# Side-chain swaps in a minibinder against a Paenibacillus DUF1934 protein

The target was a DUF1934 domain-containing protein from Paenibacillus.

Target sequence: MPDMKIAGIRLLSRQDGEEVLQEMPGEVMAMGQALYVKYKEPANEQGQETRTTLKITTDTVKMIRHGAVESEQSFQQERKHPGFYRAAYTSFNLSTHTHTLVMDMQGMYGQIRWTYDLYVYDECVGHFDISVDIQEETQS

Starting binder sequence: SYIEEIEAAIDLSTRRGRRIRKYFRALRGNLLEDLREPISGKTPAEALAIVILSLDGLAEATSNN

Predicted complex (target, then binder):
Amino acid sequence: MPDMKIAGIRLLSRQDGEEVLQEMPGEVMAMGQALYVKYKEPANEQGQETRTTLKITTDTVKMIRHGAVESEQSFQQERKHPGFYRAAYTSFNLSTHTHTLVMDMQGMYGQIRWTYDLYVYDECVGHFDISVDIQEETQS
Amino acid sequence: SYIEEIEAAIDLSTRRGRRIRKYFRALRGNLLEDLREPISGKTPAEALAIVILSLDGLAEATSNN
Repeated sequence: MPDMKIAGIRLLSRQDGEEVLQEMPGEVMAMGQALYVKYKEPANEQGQETRTTLKITTDTVKMIRHGAVESEQSFQQERKHPGFYRAAYTSFNLSTHTHTLVMDMQGMYGQIRWTYDLYVYDECVGHFDISVDIQEETQS
Repeated sequence: SYIEEIEAAIDLSTRRGRRIRKYFRALRGNLLEDLREPISGKTPAEALAIVILSLDGLAEATSNN
């Protein structure tokens, strides 16, 4: 049976010189050849929740969101991947062109960092630098 | 114009509002074509709310509010 462990999740997102840091509890589980990281995002202004799953392999990160937001985005170094986002009035086909993807993992814990360009309607709408730290939950 | 009124109503004092304006400007032709029916007959404030809902996932998927 897969072991699910409690972990501390730190997500740092950088765009246009601005940084946003999120810290939340999460769960990590190794299953097959992938590591799964699950956490809840802070509720939006309407109090609605979104749950996020990161599926991490040796060379790919897939971000899957359910709840207030439904979306999937995949990241693989020097590759362009299709994805989607669904909103109340329209659905966006997305593409992510990942430039760098670096993983510094020891077991189920460590840091994953990637940079990418986001495309919507074949337009580049921004460049992003994402860092995820997964730390073993401790009392000390 | 109506489009200019929508853009002017975006709250630039917040990080989320600045991102919404950036996305709106980058995507507006295609976005407004897709939203033509939902925003027909709406006030600029109501249209802005619909634009925000349409862009909400982009703003949240890539960063926090």

All structures and changes in binding described here were predicted by computation, and none was measured experimentally.

## E60P

The swap of E to P at binder position 60 ranked far worse than the starting sequence, which remained the working design. The glutamate, in the loop after helix 4, had only grazed target N44, R65 and V69, yet the mutant could not be placed reliably. Proline may have restricted the backbone unfavorably in this particular sequence.

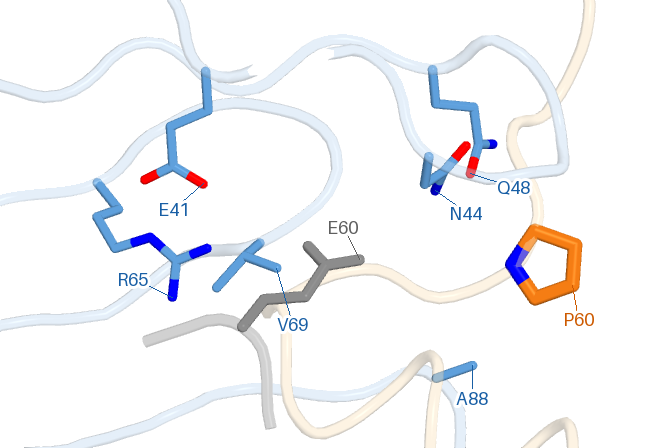
E60P laid onto the earlier pose near target N44, R65 and V69, with the old side chain gray, the new one orange and target residues blue. The close-ups each come from a single predicted structure, whose polar contacts are dashed; the description keeps to bonds found in a majority of the models.

## R15S, L32P and P38A

Changing R to S at position 15, L to P at 32 and P to A at 38 was predicted to be beneficial, and all three swaps entered the working design. In helix 2, S15 hydrogen-bonded to target E18, replacing a salt bridge. Loop residue P32 lay against target F92 and Y121, where leucine had made no lasting contact, and A38 in helix 3 stayed on target Y89.

The binder also shifted, gaining a salt bridge from its R16 to target E45 while its L27 and N30 left target Y121. No single swap could be credited.

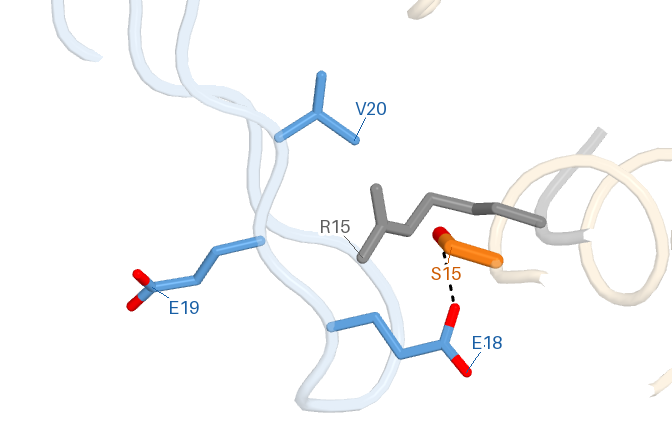
R15S beside target E18, E19 and V20.

## S63K

Predicted affinity fell with S to K at position 63, in the terminal loop, and the swap was dropped. Serine had rested on target V20, whereas lysine only brushed target S13 and V20. The binder moved and lost helix 2 contacts with target E18, V125 and F128, suggesting that the long, charged side chain fitted poorly.

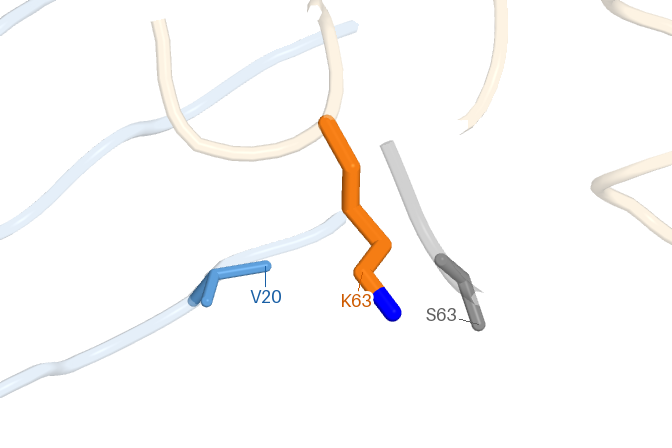
S63K near target V20, with the old binder laid onto the new pose.

## A61L

The mutant with A to L at position 61 ranked far better and became the working design. From the terminal loop, alanine had reached only target L11, while leucine spread across target L11, S13, V20, L21 and Q22. The larger hydrophobic side chain probably covered this strand surface well enough to outweigh packing lost elsewhere, on target Y116, V120 and F128.

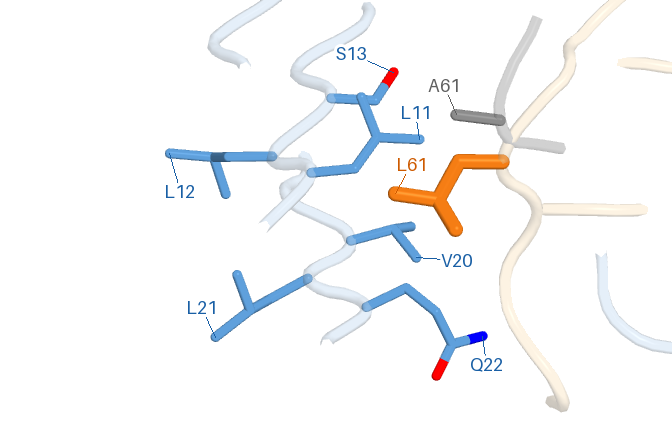
A61L with target L11, S13, V20, L21 and Q22.

## D34F, A38L and L61S

Together, D to F at position 34, A to L at 38 and L to S at 61 were predicted to be highly damaging and were not kept. No dependable pose emerged. Phenylalanine could not reproduce the side-chain hydrogen bonding of D34, in helix 3, to target T90 and S91, and L38 added bulk where alanine had met target Y89. Serine at 61 presumably gave up much of the leucine's packing, although the effects could not be separated.

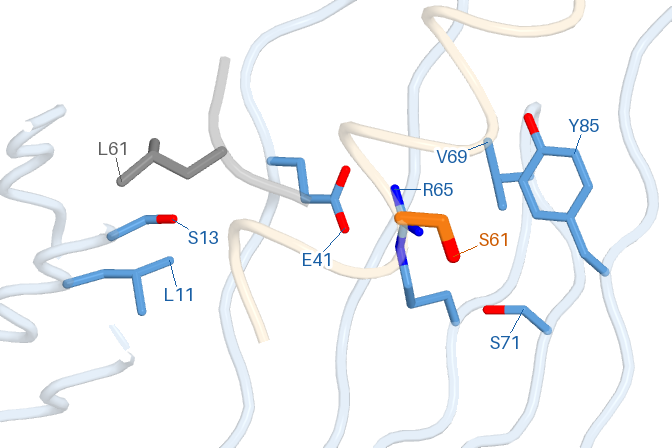
L61S laid onto the earlier pose, with target residues including L11, S13 and R65.

## R16Y, D34V and S63A

A mutant combining R to Y at position 16, D to V at 34 and S to A at 63 ranked far worse and was discarded. Its placement on the target was uncertain. The swaps removed the groups that had formed a salt bridge with target E45 and hydrogen bonds with target T90 and S91. These seemed likelier costs than altering the marginal contact with target V20.

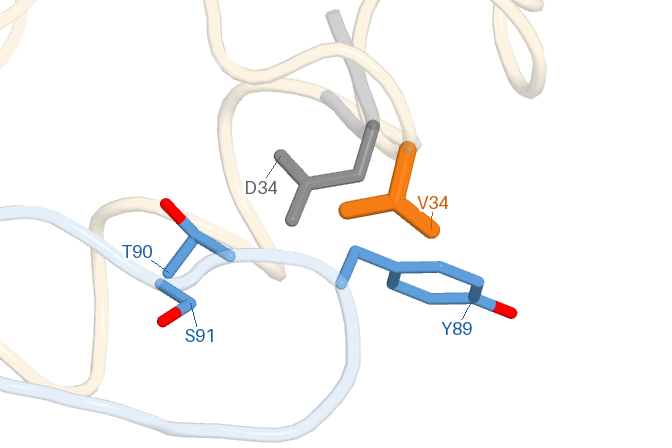
D34V beside target Y89, T90 and S91.

## L53V and L55R

In helix 4, L to V at position 53 and L to R at 55 were predicted to weaken binding greatly, so both leucines stayed. L53 had contacted target Q46 and A88, and L55 had lain against target F92. The mutant gave no reliable complex, perhaps because one side chain was shortened and the other brought charge to a nonpolar contact.

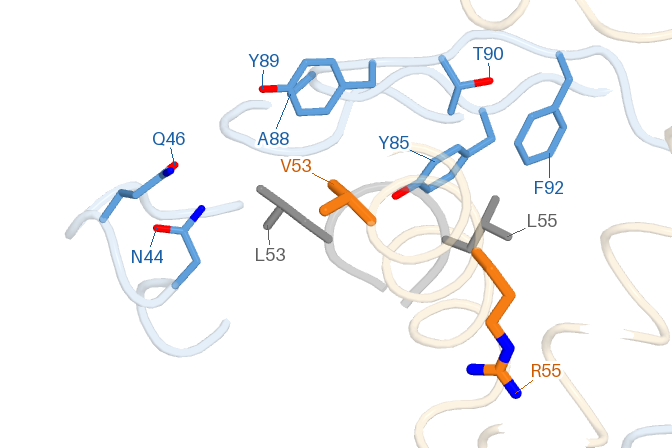
L53V and L55R with target Q46, A88, Y89 and F92.

## S54Y

Swapping S to Y at position 54 was predicted to be strongly deleterious, and serine was retained. This helix 4 residue had sat against target T90 while its backbone hydrogen-bonded to target Y85. Such a close approach may have left no room for a ring, but the mutant's pose was too uncertain to show this.

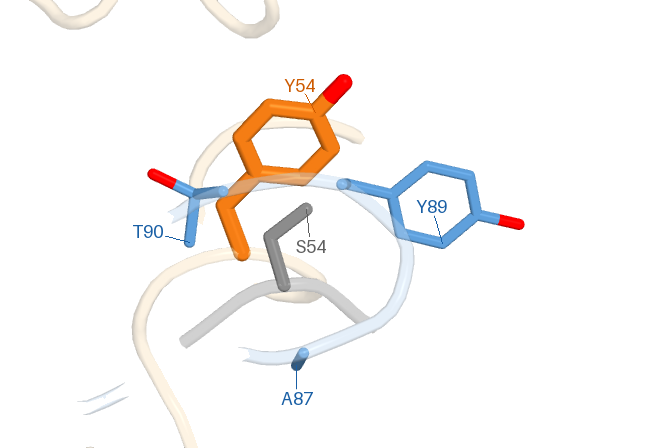
S54Y near target A87, Y89 and T90.

## G57W

With G to W at position 57, predicted affinity fell sharply, and the working design was unchanged. The backbone of this loop glycine had hydrogen-bonded to target R65 and Y85. Tryptophan added packing on target N44, T50, A68, V69 and Y85, but the bond to Y85 disappeared and binder L53 left target Q46. The loop may have depended on glycine's small size and conformational freedom.

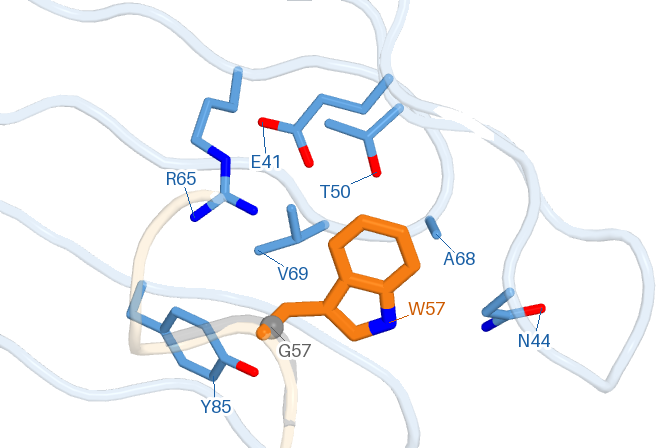
G57W among target N44, T50, R65, V69 and Y85.

## A26Y

The swap of A to Y at position 26, in helix 2, ranked far worse and was set aside. Tyrosine kept alanine's contact with target V125 and also reached target E123. Elsewhere, binder P32 settled on target Y121 while binder L55 lost target F92, so the ring may have disturbed how the helices were seated.

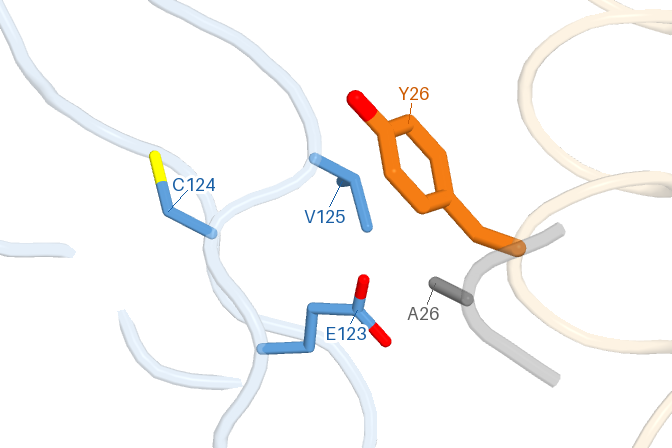
A26Y beside target E123, C124 and V125.

## Y23F, L61Q and S63D

Binding was predicted to weaken markedly with Y to F at position 23, L to Q at 61 and S to D at 63, and none was adopted. F23, in helix 2, kept target V125 and gained F128, while D63 still only skimmed target V20. Q61 retained just L11 and Q22 of the target patch that leucine had covered, and binder L55 lost target F92. A polar residue at 61 was a plausible cause, though it was not tested alone.

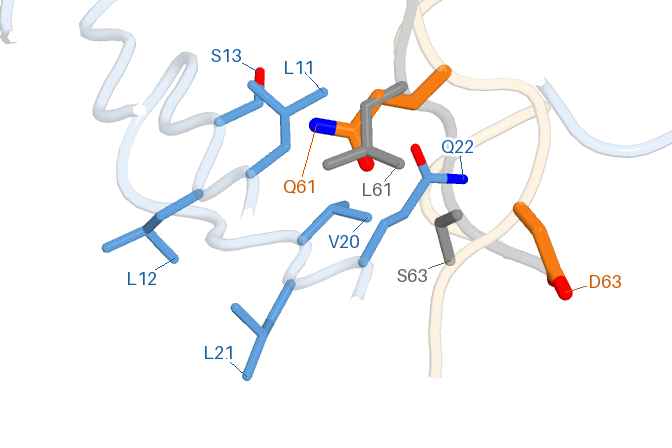
L61Q and S63D with target L11, S13, V20 and Q22.

## L27Y, P32Q and L55M

The combination of L to Y at position 27, P to Q at 32 and L to M at 55 ranked far worse and was not carried forward. In helix 2, Y27 kept target F92 but traded target V120 and Y121 for T90. Q32 gained a hydrogen bond to the backbone of target S91, whereas M55 left target F92. Binder L61 also exchanged target S13 and Q22 for I130. The new bond apparently did not compensate for the rearranged hydrophobic packing.

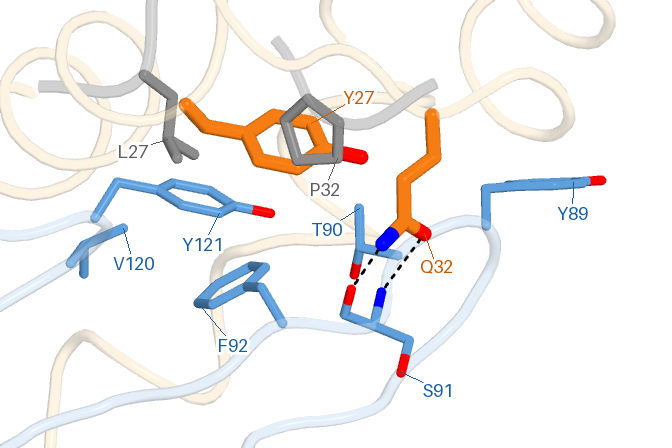
P32Q and L27Y with target T90, S91, F92, V120 and Y121.

## D34E and E60P

Pairing D to E at position 34 with E to P at 60 was predicted to be advantageous, and this mutant became the working design. E34 stayed on target Y89 without aspartate's hydrogen bonds. E60 had hydrogen-bonded to target Y39 and T52 but lay near the like charge of target E41; P60 instead packed against target M63 and R65. Binder L61 gained target I130 and lost Q22.

Relief of charge repulsion and a stiffer loop may have helped. Since E60P alone had ranked far worse in the starting sequence, its effect probably depended on E34 or on the swaps adopted in between.

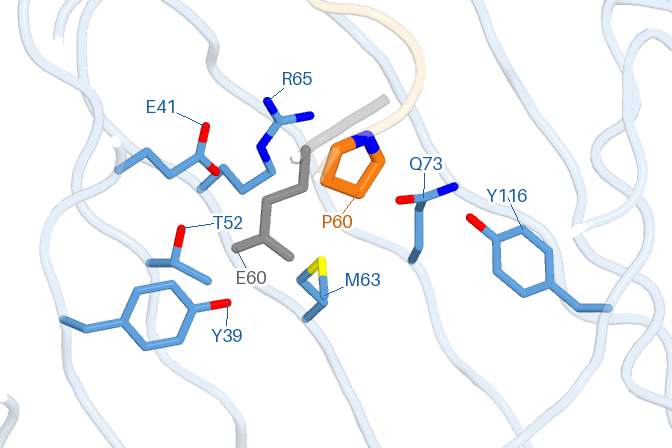
E60P with target Y39, E41, T52, M63 and R65.

## K22R, N30R and L58I

Changing K to R at position 22, N to R at 30 and L to I at 58 was predicted to be severely damaging, and the mutant was rejected. K22, in helix 2, had formed a salt bridge with target D16. In the loops, N30 had engaged target Y121, and L58 had nestled among target Y85, F92 and L118. Without a trustworthy new pose, the responsible swap could not be identified.

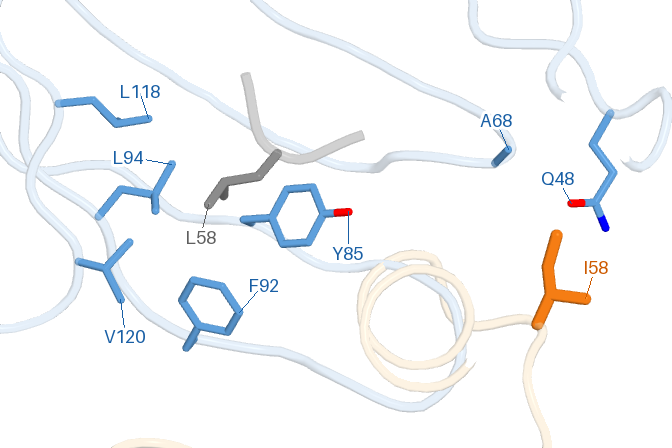
L58I laid onto the earlier pose near target Y85, F92 and L118.

## P32V

The mutant with P to V at position 32 ranked worse, so proline stayed. Proline had lain against target F92, whereas valine, like the original leucine, made no persistent target contact. The ring probably shaped this loop in a way that hydrophobicity alone could not.

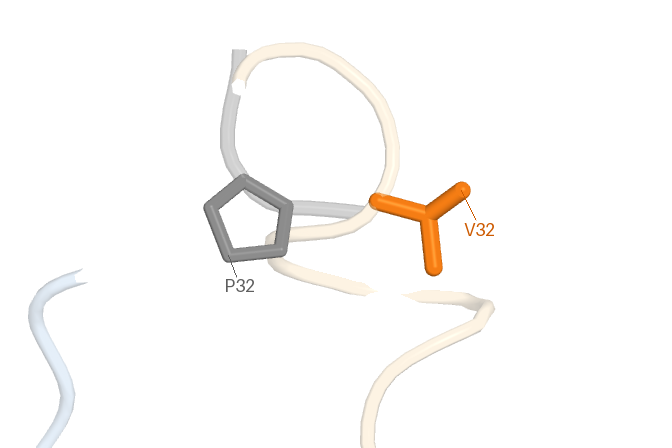
P32V with the old binder laid onto the new pose and no target residue near enough to draw.

## A26Y in the E34 and P60 background

In the updated working design, A to Y at position 26 was predicted to be strongly deleterious and was again dropped. Alanine had now been touching target V120 and E123. Tyrosine met target V125 instead, and binder K22 lost its contact with that valine. Both backgrounds thus pointed to limited room at this position.

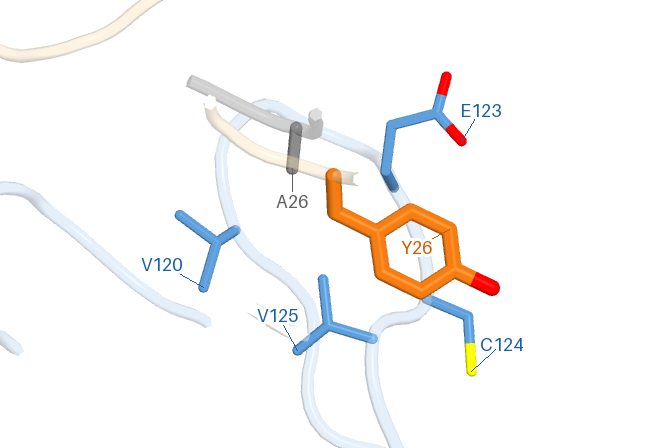
A26Y with target V120, E123, C124 and V125.

## R19L and E34M

Predicted affinity fell steeply with R to L at position 19 and E to M at 34, and neither was kept. L19, in helix 2, made fuller contact with target Q15 than arginine had, and M34 remained on target Y89. However, the binder shifted, breaking its R16 salt bridge to target E45 and its P32 contact with target F92. The local contacts did not explain this movement.

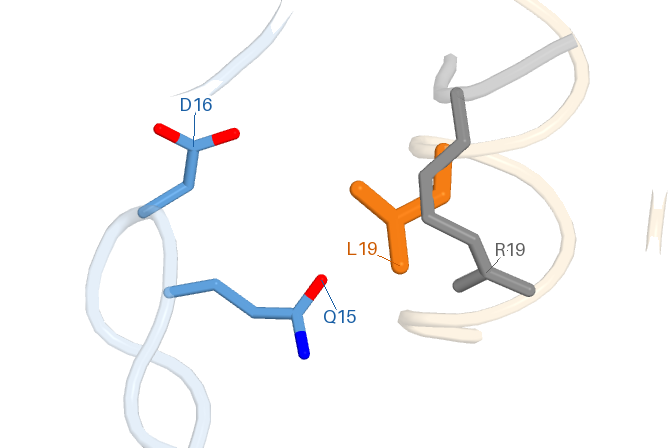
R19L near target Q15 and D16.

## L58F

The swap of L to F at position 58 ranked far worse, leaving the working design unchanged. Phenylalanine kept target Y85 and F92 but exchanged target L118 for L94 and V120. The pose moved, and packing was lost between binder S54 and target T90 and between binder L61 and target S13. The ring was probably a poorer fit than leucine for this hydrophobic site.

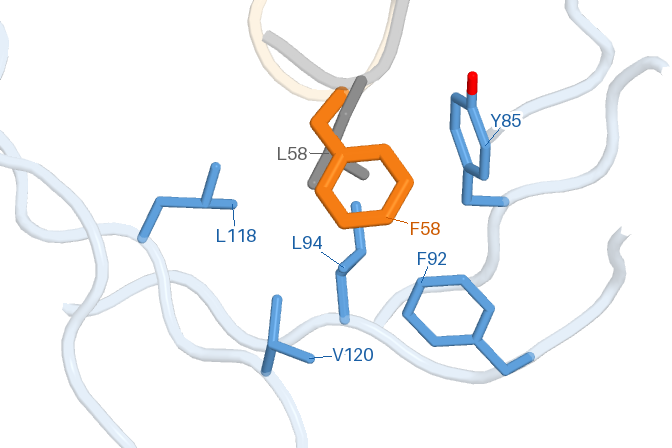
L58F among target Y85, F92, L94, L118 and V120.

## R15S, L32P, D34E, P38A, E60P and A61L combined

The best design carried these six swaps, ranked far better than the start and had a confidently predicted interface.

Final binder sequence: SYIEEIEAAIDLSTSRGRRIRKYFRALRGNLPEELREAISGKTPAEALAIVILSLDGLAPLTSNN

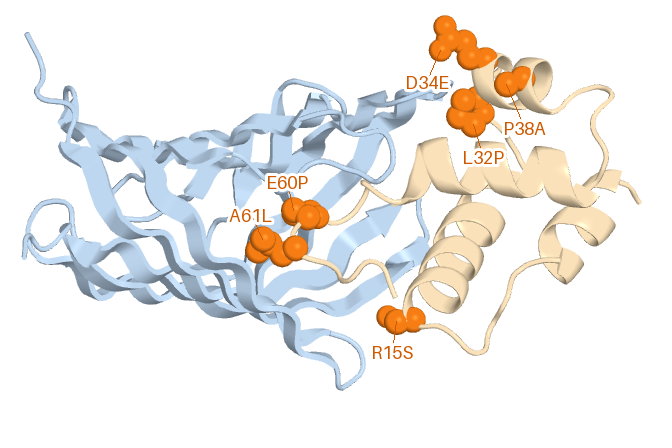
The whole final complex, with the target pale blue, the binder pale orange and side chains that differ from the start as orange spheres.

Against this target, the predictions favored well-fitted aliphatic side chains on the hydrophobic strand surface. The clearest case was binder L61, on target L11, S13 and I130. Binder L27, L55 and L58 gathered around target F92, joined by P32, while binder E34, L35, A38 and I50 surrounded target Y89. Proline at 60, against target M63 and R65, was favored only in the later background and alongside E34.

The preferred design kept small residues at binder positions 26, 54 and 57, the last two making backbone hydrogen bonds to target Y85 and R65, respectively. Its helix 2 met the target's acidic residues with polar or basic partners: S15 with target E18, R16 with target E45 and K22 with target D16.

The predictions disfavored the aromatic residues tried at binder positions 26, 54, 57 and 58, even where they added contacts, as well as valine at 32 and lysine at 63. Polar residues at 61, nonpolar residues at 34 and replacements for L55 also appeared best avoided, although that evidence came only from mutants with several swaps.